Biochemist: The target is a bacterial biofilm growth-associated repressor. Where does our nanobody sit on it?

Structural biologist: On a largely helical surface that mixes hydrophobic and acidic side chains. All structures and outcomes here are computed, not measured, so real binding may differ.

Biochemist: The target sequence is: MTRPSSVRKARTQVLKAMAHPSRLLILETLAEGERCVCDLQKLVGSDLSTVSKHLSLMRRAGLLEDRRQGLQVFYRLRVPCVMSFFACVDAVRDEGPPVQLVVSRRRA

The starting nanobody is: EVQLVESGGGVVQPGGSLRLSCAASGFNFVITSTYWYRQAAGIERELIARIFSSGYRDYVDSVKGRFTISRDNSENTMYLQMNSLRAEDTGLYYCAALVFNPDRNELIKYWGQGTLVTVSS

Predicted structure:
Amino acid sequence: MTRPSSVRKARTQVLKAMAHPSRLLILETLAEGERCVCDLQKLVGSDLSTVSKHLSLMRRAGLLEDRRQGLQVFYRLRVPCVMSFFACVDAVRDEGPPVQLVVSRRRA
Amino acid sequence: EVQLVESGGGVVQPGGSLRLSCAASGFNFVITSTYWYRQAAGIERELIARIFSSGYRDYVDSVKGRFTISRDNSENTMYLQMNSLRAEDTGLYYCAALVFNPDRNELIKYWGQGTLVTVSS
Repeated sequence: MTRPSSVRKARTQVLKAMAHPSRLLILETLAEGERCVCDLQKLVGSDLSTVSKHLSLMRRAGLLEDRRQGLQVFYRLRVPCVMSFFACVDAVRDEGPPVQLVVSRRRA
Repeated sequence: EVQLVESGGGVVQPGGSLRLSCAASGFNFVITSTYWYRQAAGIERELIARIFSSGYRDYVDSVKGRFTISRDNSENTMYLQMNSLRAEDTGLYYCAALVFNPDRNELIKYWGQGTLVTVSS
């Protein structure tokens, strides 16, 4: 049985990994399919060490996975459902439509 | 069901302008990234513009400065404003959307049927 505080800590680590404008842009881009680090560097407009730190942080948190092909490293999004989370974040700011329940037909 | 319906194509002279529309239904448009693709005769379909739900926009070099992608979330509609049109812009224009399917826990790309743009004198 997982302790409630352990669950809250795990959630916190994932949320912290998303909490950066460049990392959010990377997540939206990787929803389209995997990308090499070079493409992600061009997207973000930062130096390689900065982009690599972003990618490593998100991979360690479980949001991304990588694979090596020759001299290139590719990243892909592990959890497509994160895109629905952004809708919830936007609804907090009252700038988007209300968040819809994802799956449920249960009624009282 | 997911539906994307393009409109606004037609015949225009070089240097002219057209505005394409893509009416969307059957999914949550506001949270969905959407795209314009173009297919010229004998060429594979190419991405020319994209707009993320966050508002981030990106274009292929050949249309930068001439084409503008935009969205109206209240009308569930995406647009492509095409200015300074050239003969090489002639082709079939498709909208596409990358839709999250909660039942399969995956993102699925959907396509419209296309609208024809002809740039000729």

Each trial modifies the best design so far, the parent sequence. Could p.Leu107Asn, in CDR3, cost the binder some grip?

Structural biologist: No, the predicted grip tightens. Leucine rests against target Ala31, Pro80 and Met83, whereas asparagine hydrogen-bonds to the Ala31 backbone, which seems to suit a polar partner. Binder Phe100 also reaches target Val103. Asn107 is kept.

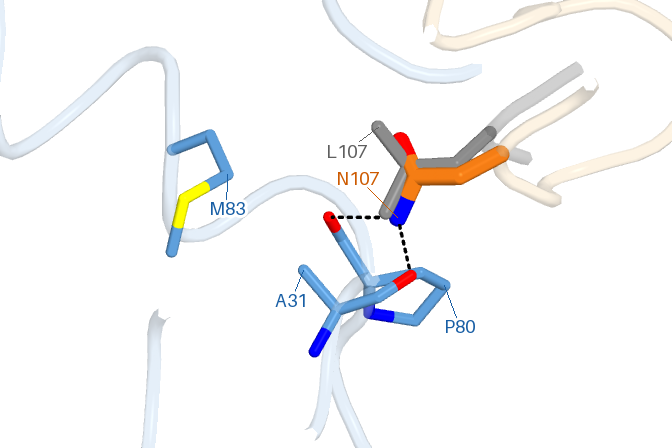
Here p.Leu107Asn appears with the old side chain gray, the new one orange, and target Ala31, Pro80 and Met83 blue. Only one of the repeated predictions is pictured each time, with dashes for its possible hydrogen bonds; the text counts only contacts that most of the models share.

Biochemist: Would p.Phe52Leu/p.Phe100Tyr be a step backward?

Structural biologist: No, the prediction is more like standing still. In CDR2, Leu52 keeps target Glu28 but loses Leu25 and Glu32. In CDR3, Tyr100 keeps target Pro80 and Cys81 but loses Val102 through Ser104. A new hydrogen bond from binder Ser53 to target Glu28 may compensate. The parent sequence stays.

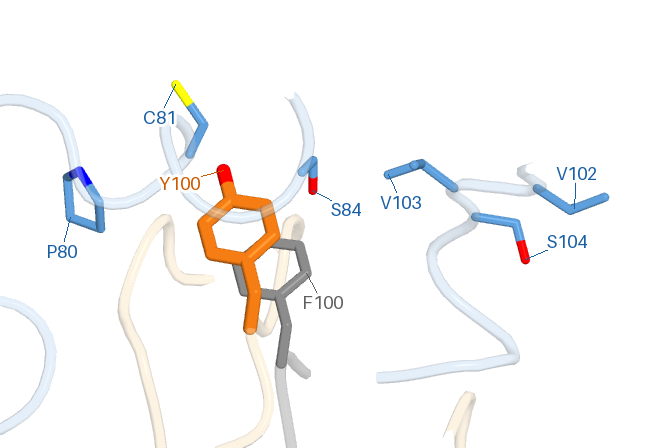
The p.Phe100Tyr substitution, with target Pro80, Cys81 and Val103.

Biochemist: Characterise the effect of p.Ser54Gly/p.Phe100Trp.

Structural biologist: Unfavourable: predicted binding suffers. In CDR2, Gly54 retains the backbone hydrogen bond to target Glu28 but lacks serine's side-chain bond, although binder Ser53 now bonds there. Trp100 keeps phenylalanine's contacts. The missing hydroxyl is a plausible cause, but neither substitution is isolated.

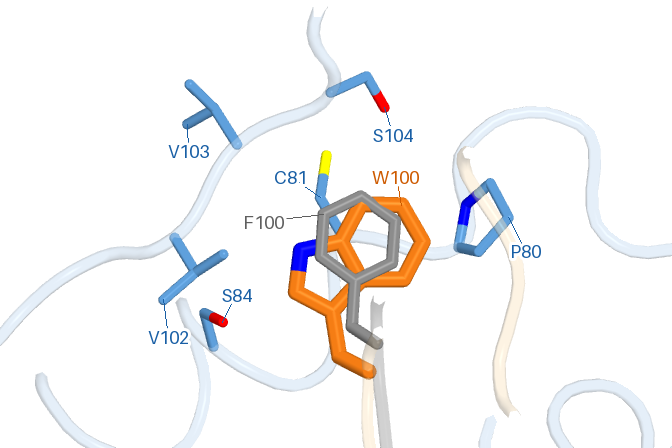
The p.Phe100Trp substitution, with target Pro80, Cys81 and Val103.

Biochemist: If the parent sequence acquires p.Tyr35Leu/p.Ser53Ala, which way would binding move?

Structural biologist: Sharply downward, the model suggests. Tyr35 in CDR1 lies against target Glu32 and hydrogen-bonds to it, a bond leucine cannot make. Ser53 only grazes target Glu28. The variant cannot be placed reliably, so its contacts are unknown.

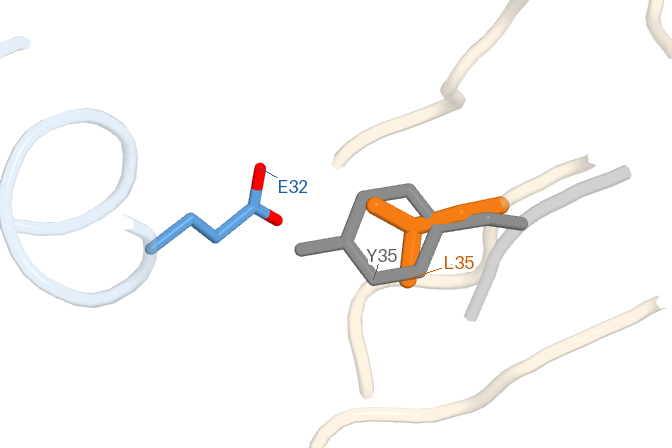
The p.Tyr35Leu substitution, with target Glu32.

Biochemist: Could p.Tyr56Pro/p.Phe100Tyr cost some grip?

Structural biologist: Yes, the modelled grip loosens. Tyr56 in CDR2 leans on target Leu25, which proline hardly reaches. Tyr100 again loses target Val102 through Ser104, and binder Asn107 loses its hydrogen bond. Either substitution could contribute.

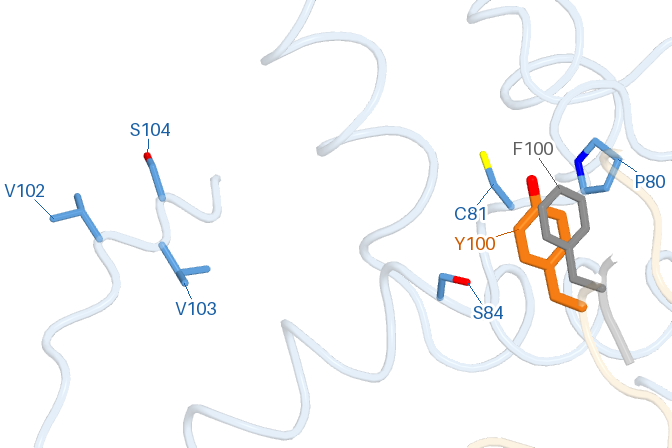
The p.Phe100Tyr substitution, with target Pro80, Cys81 and Val102.

Biochemist: Would p.Tyr56Thr alone be a step backward?

Structural biologist: Yes, predicted binding worsens. Threonine still touches target Leu25, so the contacts don't explain it. Perhaps a broad ring covers that hydrophobic side chain better than a short, branched residue.

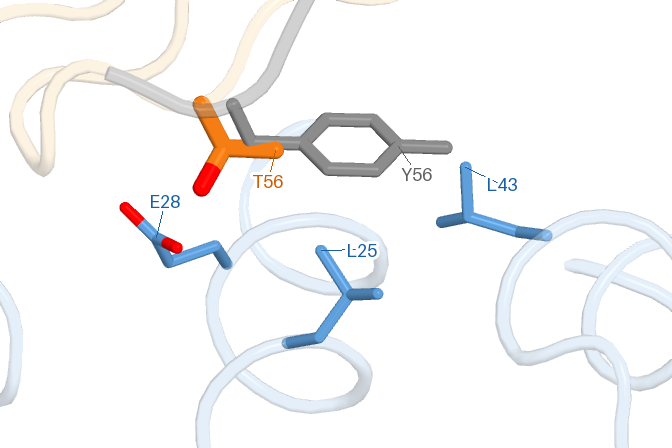
The p.Tyr56Thr substitution, with target Leu25, Glu28 and Leu43.

Biochemist: How would you characterise p.Leu98Ser/p.Phe100Asn?

Structural biologist: Very unfavourable: computed binding suffers greatly, and no dependable pose emerges. In the parent's CDR3, Leu98 covers target Ala31 and Glu32, while Phe100 covers target Pro80, Cys81 and Val102 through Ser104. Two small polar replacements probably remove too much nonpolar surface.

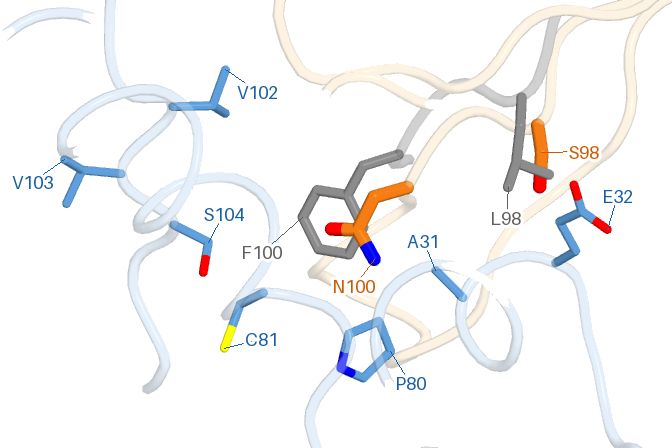
The p.Leu98Ser/p.Phe100Asn pair, with target Ala31, Glu32, Pro80 and Cys81.

Biochemist: Suppose we add p.Tyr56Trp/p.Asn107Leu. Where does binding go?

Structural biologist: Downward, by prediction. Trp56 keeps target Leu25 and adds Leu43, but Leu107 trades the bond to target Ala31 for its original packing, and binder Phe100 loses target Val103. Given the first trial, the reversion is the likelier cause.

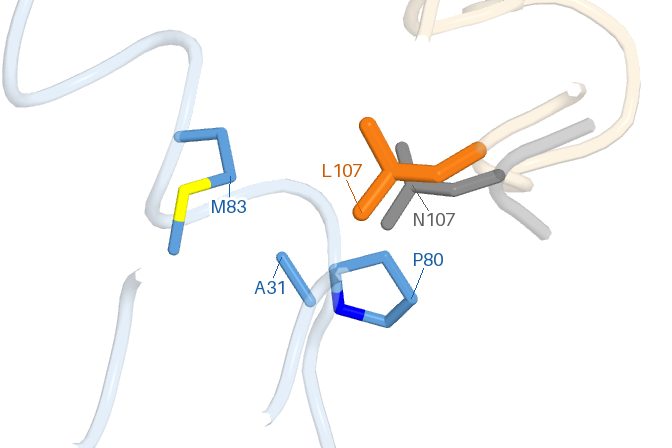
The p.Asn107Leu substitution, with target Ala31, Pro80 and Met83.

Biochemist: Could p.Glu106Gln/p.Asn107Leu weaken the hold?

Structural biologist: Yes, it is expected to loosen. Glu106 in CDR3 only brushes target Pro80, and glutamine finds no lasting partner. Leu107 again gives up the bond to target Ala31, consistent with asparagine suiting this spot better.

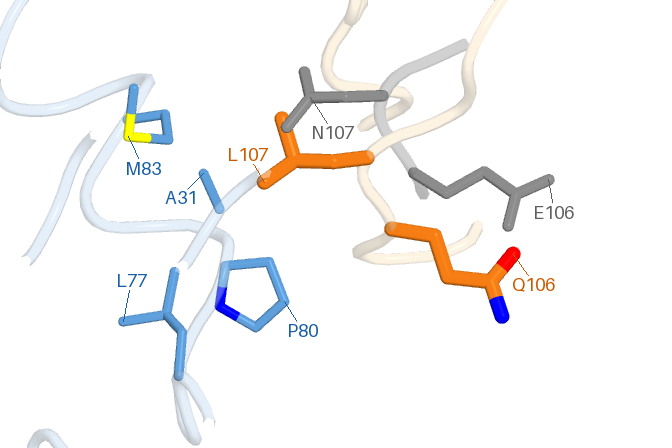
The p.Glu106Gln/p.Asn107Leu pair, with target Ala31, Leu77, Pro80 and Met83.

Biochemist: Would p.Tyr35Gly/p.Tyr56Phe set the binder back?

Structural biologist: Yes, predicted binding worsens greatly, with no trustworthy pose. Gly35 removes both the ring and the hydroxyl that meet target Glu32, while Phe56 retains a ring that could cover target Leu25. I suspect the glycine, though it isn't tested alone.

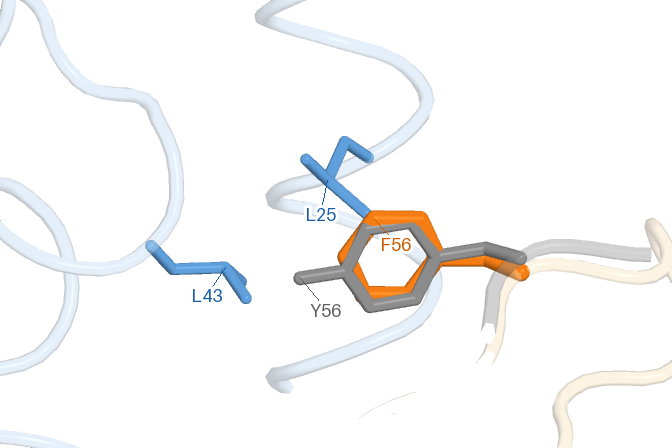
The p.Tyr56Phe substitution, with target Leu25 and Leu43.

Biochemist: Characterise the effect of p.Asn28Gln/p.Phe100Tyr.

Structural biologist: Favourable: modelled binding improves, and the pose shifts. In CDR1, Asn28 bonds to the backbone of target Gln100, which Gln28 merely grazes. Binder Tyr100 keeps target Pro80 and Cys81 and exchanges Val102 through Ser104 for Ser84. Binder Asn107 loses its bond too, so the contacts don't readily explain the gain. Both substitutions join the parent sequence.

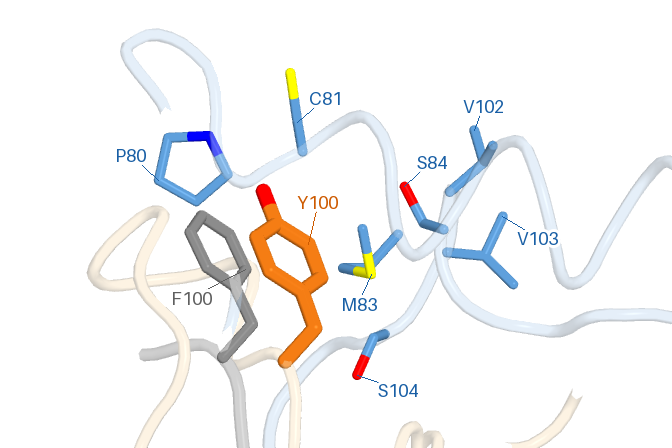
The p.Phe100Tyr substitution, with target Pro80, Cys81 and Ser84.

Biochemist: If that parent acquires p.Tyr100Ser, which way would binding move?

Structural biologist: Downward, the model expects. The pose shifts again, and serine hydrogen-bonds to target Ser84 and the Cys81 backbone, while binder Asn107 regains its bond. Apparently these cannot replace a ring lying against target Pro80 and Cys81.

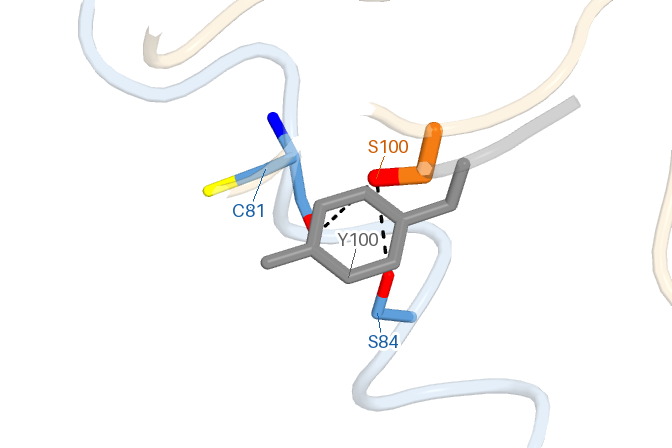
The p.Tyr100Ser substitution, with target Cys81 and Ser84 and the old binder overlaid on the new pose.

Biochemist: Could p.Thr32Ala/p.Val99Ile cost some grip?

Structural biologist: No, the computed grip tightens. Ala32 in CDR1 gives up threonine's contact with target Met83, and position 99 in CDR3 has no stable partner before or after. Yet binder Gln28 and Asn107 gain bonds to the backbones of target Gln100 and Ala31, respectively, so the effect may come through loop positioning. Both substitutions are kept.

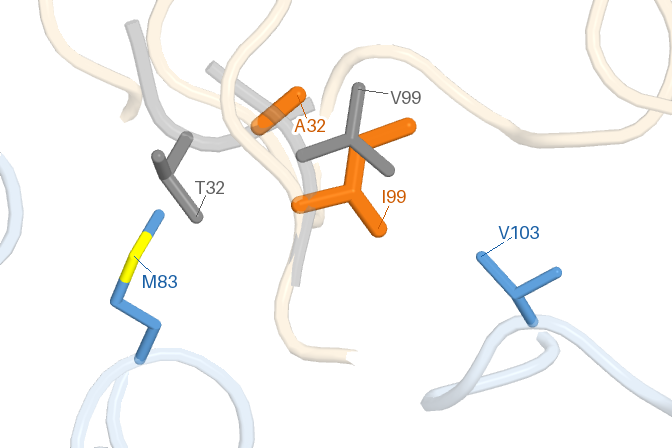
The p.Thr32Ala/p.Val99Ile pair, with target Met83 and Val103.

Biochemist: Would p.Asn107Gly be a step backward?

Structural biologist: Yes, a large one in the prediction. The bond to target Ala31 disappears, as do binder Gln28's bond and binder Pro102's contact with target Val102. Earlier variants tolerate losing the Ala31 bond, so glycine's flexibility may also unsettle CDR3.

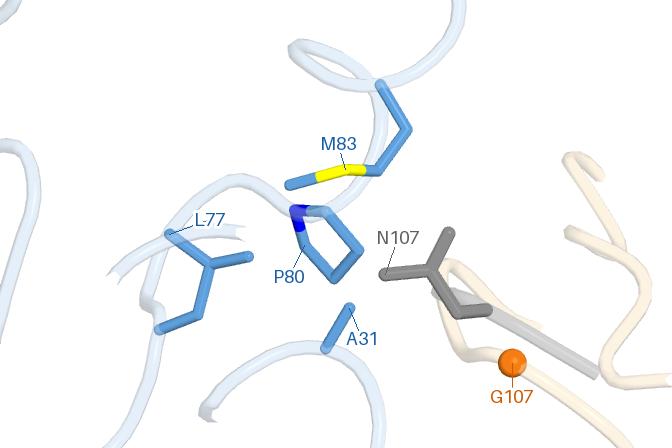
The p.Asn107Gly substitution, with target Ala31, Leu77, Pro80 and Met83.

Biochemist: How would you characterise p.Gln28Met?

Structural biologist: Unfavourable: expected binding suffers. Methionine settles against target Leu101 instead of bonding to the Gln100 backbone, and binder Pro102 loses target Val102. An amide seems the better match for this target loop.

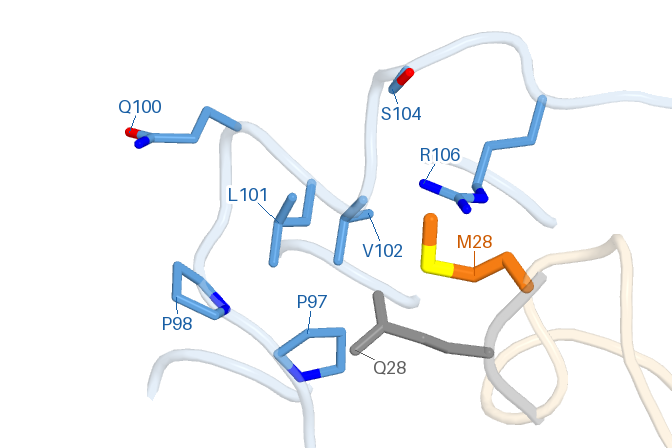
The p.Gln28Met substitution, with target Gln100, Leu101 and Val102.

Biochemist: Suppose the parent sequence acquires p.Ile31Leu/p.Ser53Lys. Where does binding go?

Structural biologist: Downward, as modelled. Leu31 in CDR1 keeps target Ala87 and adds target Val99, and Lys53 forms a salt bridge with target Asp90, which serine only skims. Binder Asn107 loses its bond, however. The contacts give no clear explanation, and an added salt bridge guarantees nothing.

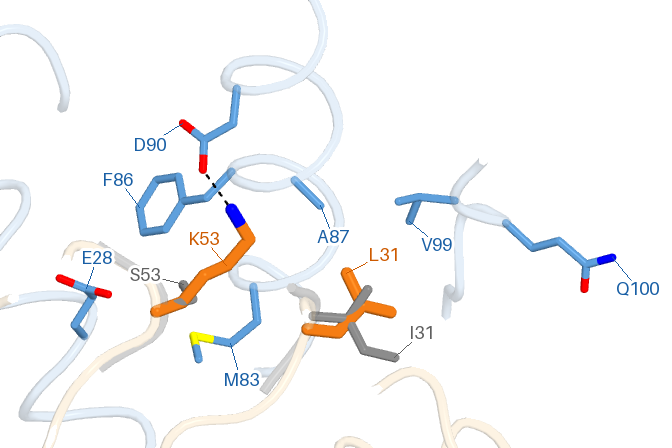
The p.Ile31Leu/p.Ser53Lys pair, with target Ala87, Asp90 and Val99.

Biochemist: Could p.Phe52Asn/p.Ser54Arg weaken the hold?

Structural biologist: Yes, the predicted hold loosens drastically, leaving no credible pose. Phe52 spans target Leu25, Glu28, Thr29 and Glu32, and Ser54 bonds to target Glu28. Asparagine lacks the broad ring, and arginine may be too bulky despite its complementary charge.

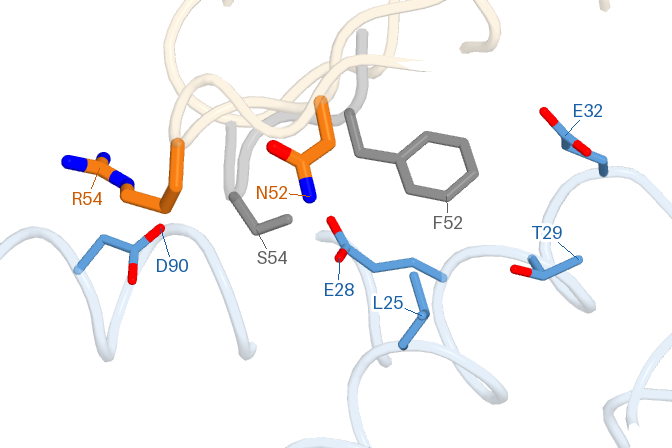
The p.Phe52Asn/p.Ser54Arg variant overlaid on the earlier pose, with target Leu25, Glu28, Thr29 and Glu32.

Biochemist: Would p.Ser33Tyr/p.Tyr35Lys set the binder back?

Structural biologist: Yes, computed binding is far worse, and the placement is uncertain. Ser33 in CDR1 scarcely meets target Met83, and tyrosine might crowd that space. Lys35 could in principle pair with target Glu32, but sacrifices the ring that lies against it.

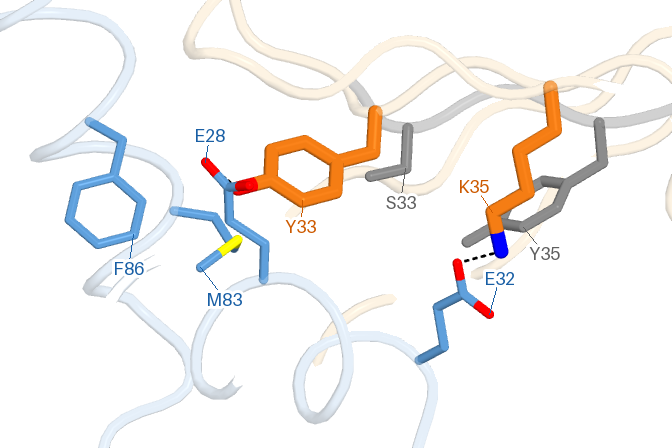
The p.Ser33Tyr/p.Tyr35Lys pair, with target Glu28, Glu32, Met83 and Phe86.

Biochemist: Characterise the effect of p.Val30Ile.

Structural biologist: Neutral: predicted binding is about the same. Either side chain at this CDR1 position rests on target Val99, so the extra carbon seems to add little, although binder Gln28 gains a bond to the backbone of target Pro98. Val30 stays.

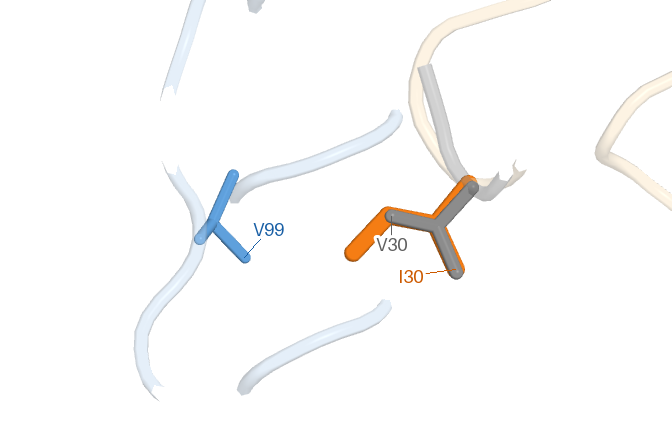
The p.Val30Ile substitution, with target Val99.

Biochemist: Which design comes out best overall?

Structural biologist: The one carrying p.Asn28Gln/p.Thr32Ala/p.Val99Ile/p.Phe100Tyr/p.Leu107Asn. It is predicted to bind far better than the start, with moderate confidence in its interface.

Its sequence is: EVQLVESGGGVVQPGGSLRLSCAASGFQFVIASTYWYRQAAGIERELIARIFSSGYRDYVDSVKGRFTISRDNSENTMYLQMNSLRAEDTGLYYCAALIYNPDRNENIKYWGQGTLVTVSS

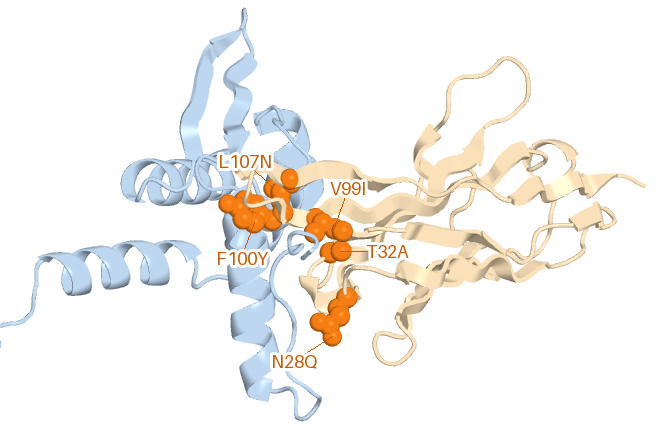
The final complex, with the target pale blue, the binder pale orange and the substituted side chains as orange spheres.

Biochemist: So what does this target want from a binder?

Structural biologist: The predictions favour aromatic and hydrophobic cover for the target helix from Leu25 to Glu32, supplied by binder Tyr35, Phe52, Tyr56 and Leu98. The acidic residues there get polar partners: binder Ser54 for target Glu28, and binder Tyr35 and Arg50 for target Glu32.

They also favour a ring at binder position 100, against target Pro80 and Cys81, and amides at binder positions 28 and 107 that can reach the target backbone. Binder Val30, Ile31 and Pro102 add nonpolar contacts, and binder Asp103 pairs with target Arg105. Binder Ala32 and Ile99 appear to help indirectly, judged only as a pair.

The predictions argue against small polar residues at binder positions 56 and 100, methionine at 28, and leucine or especially glycine at 107. Every variant replacing Tyr35 fares far worse, though always alongside another substitution, so that ring is best left in place.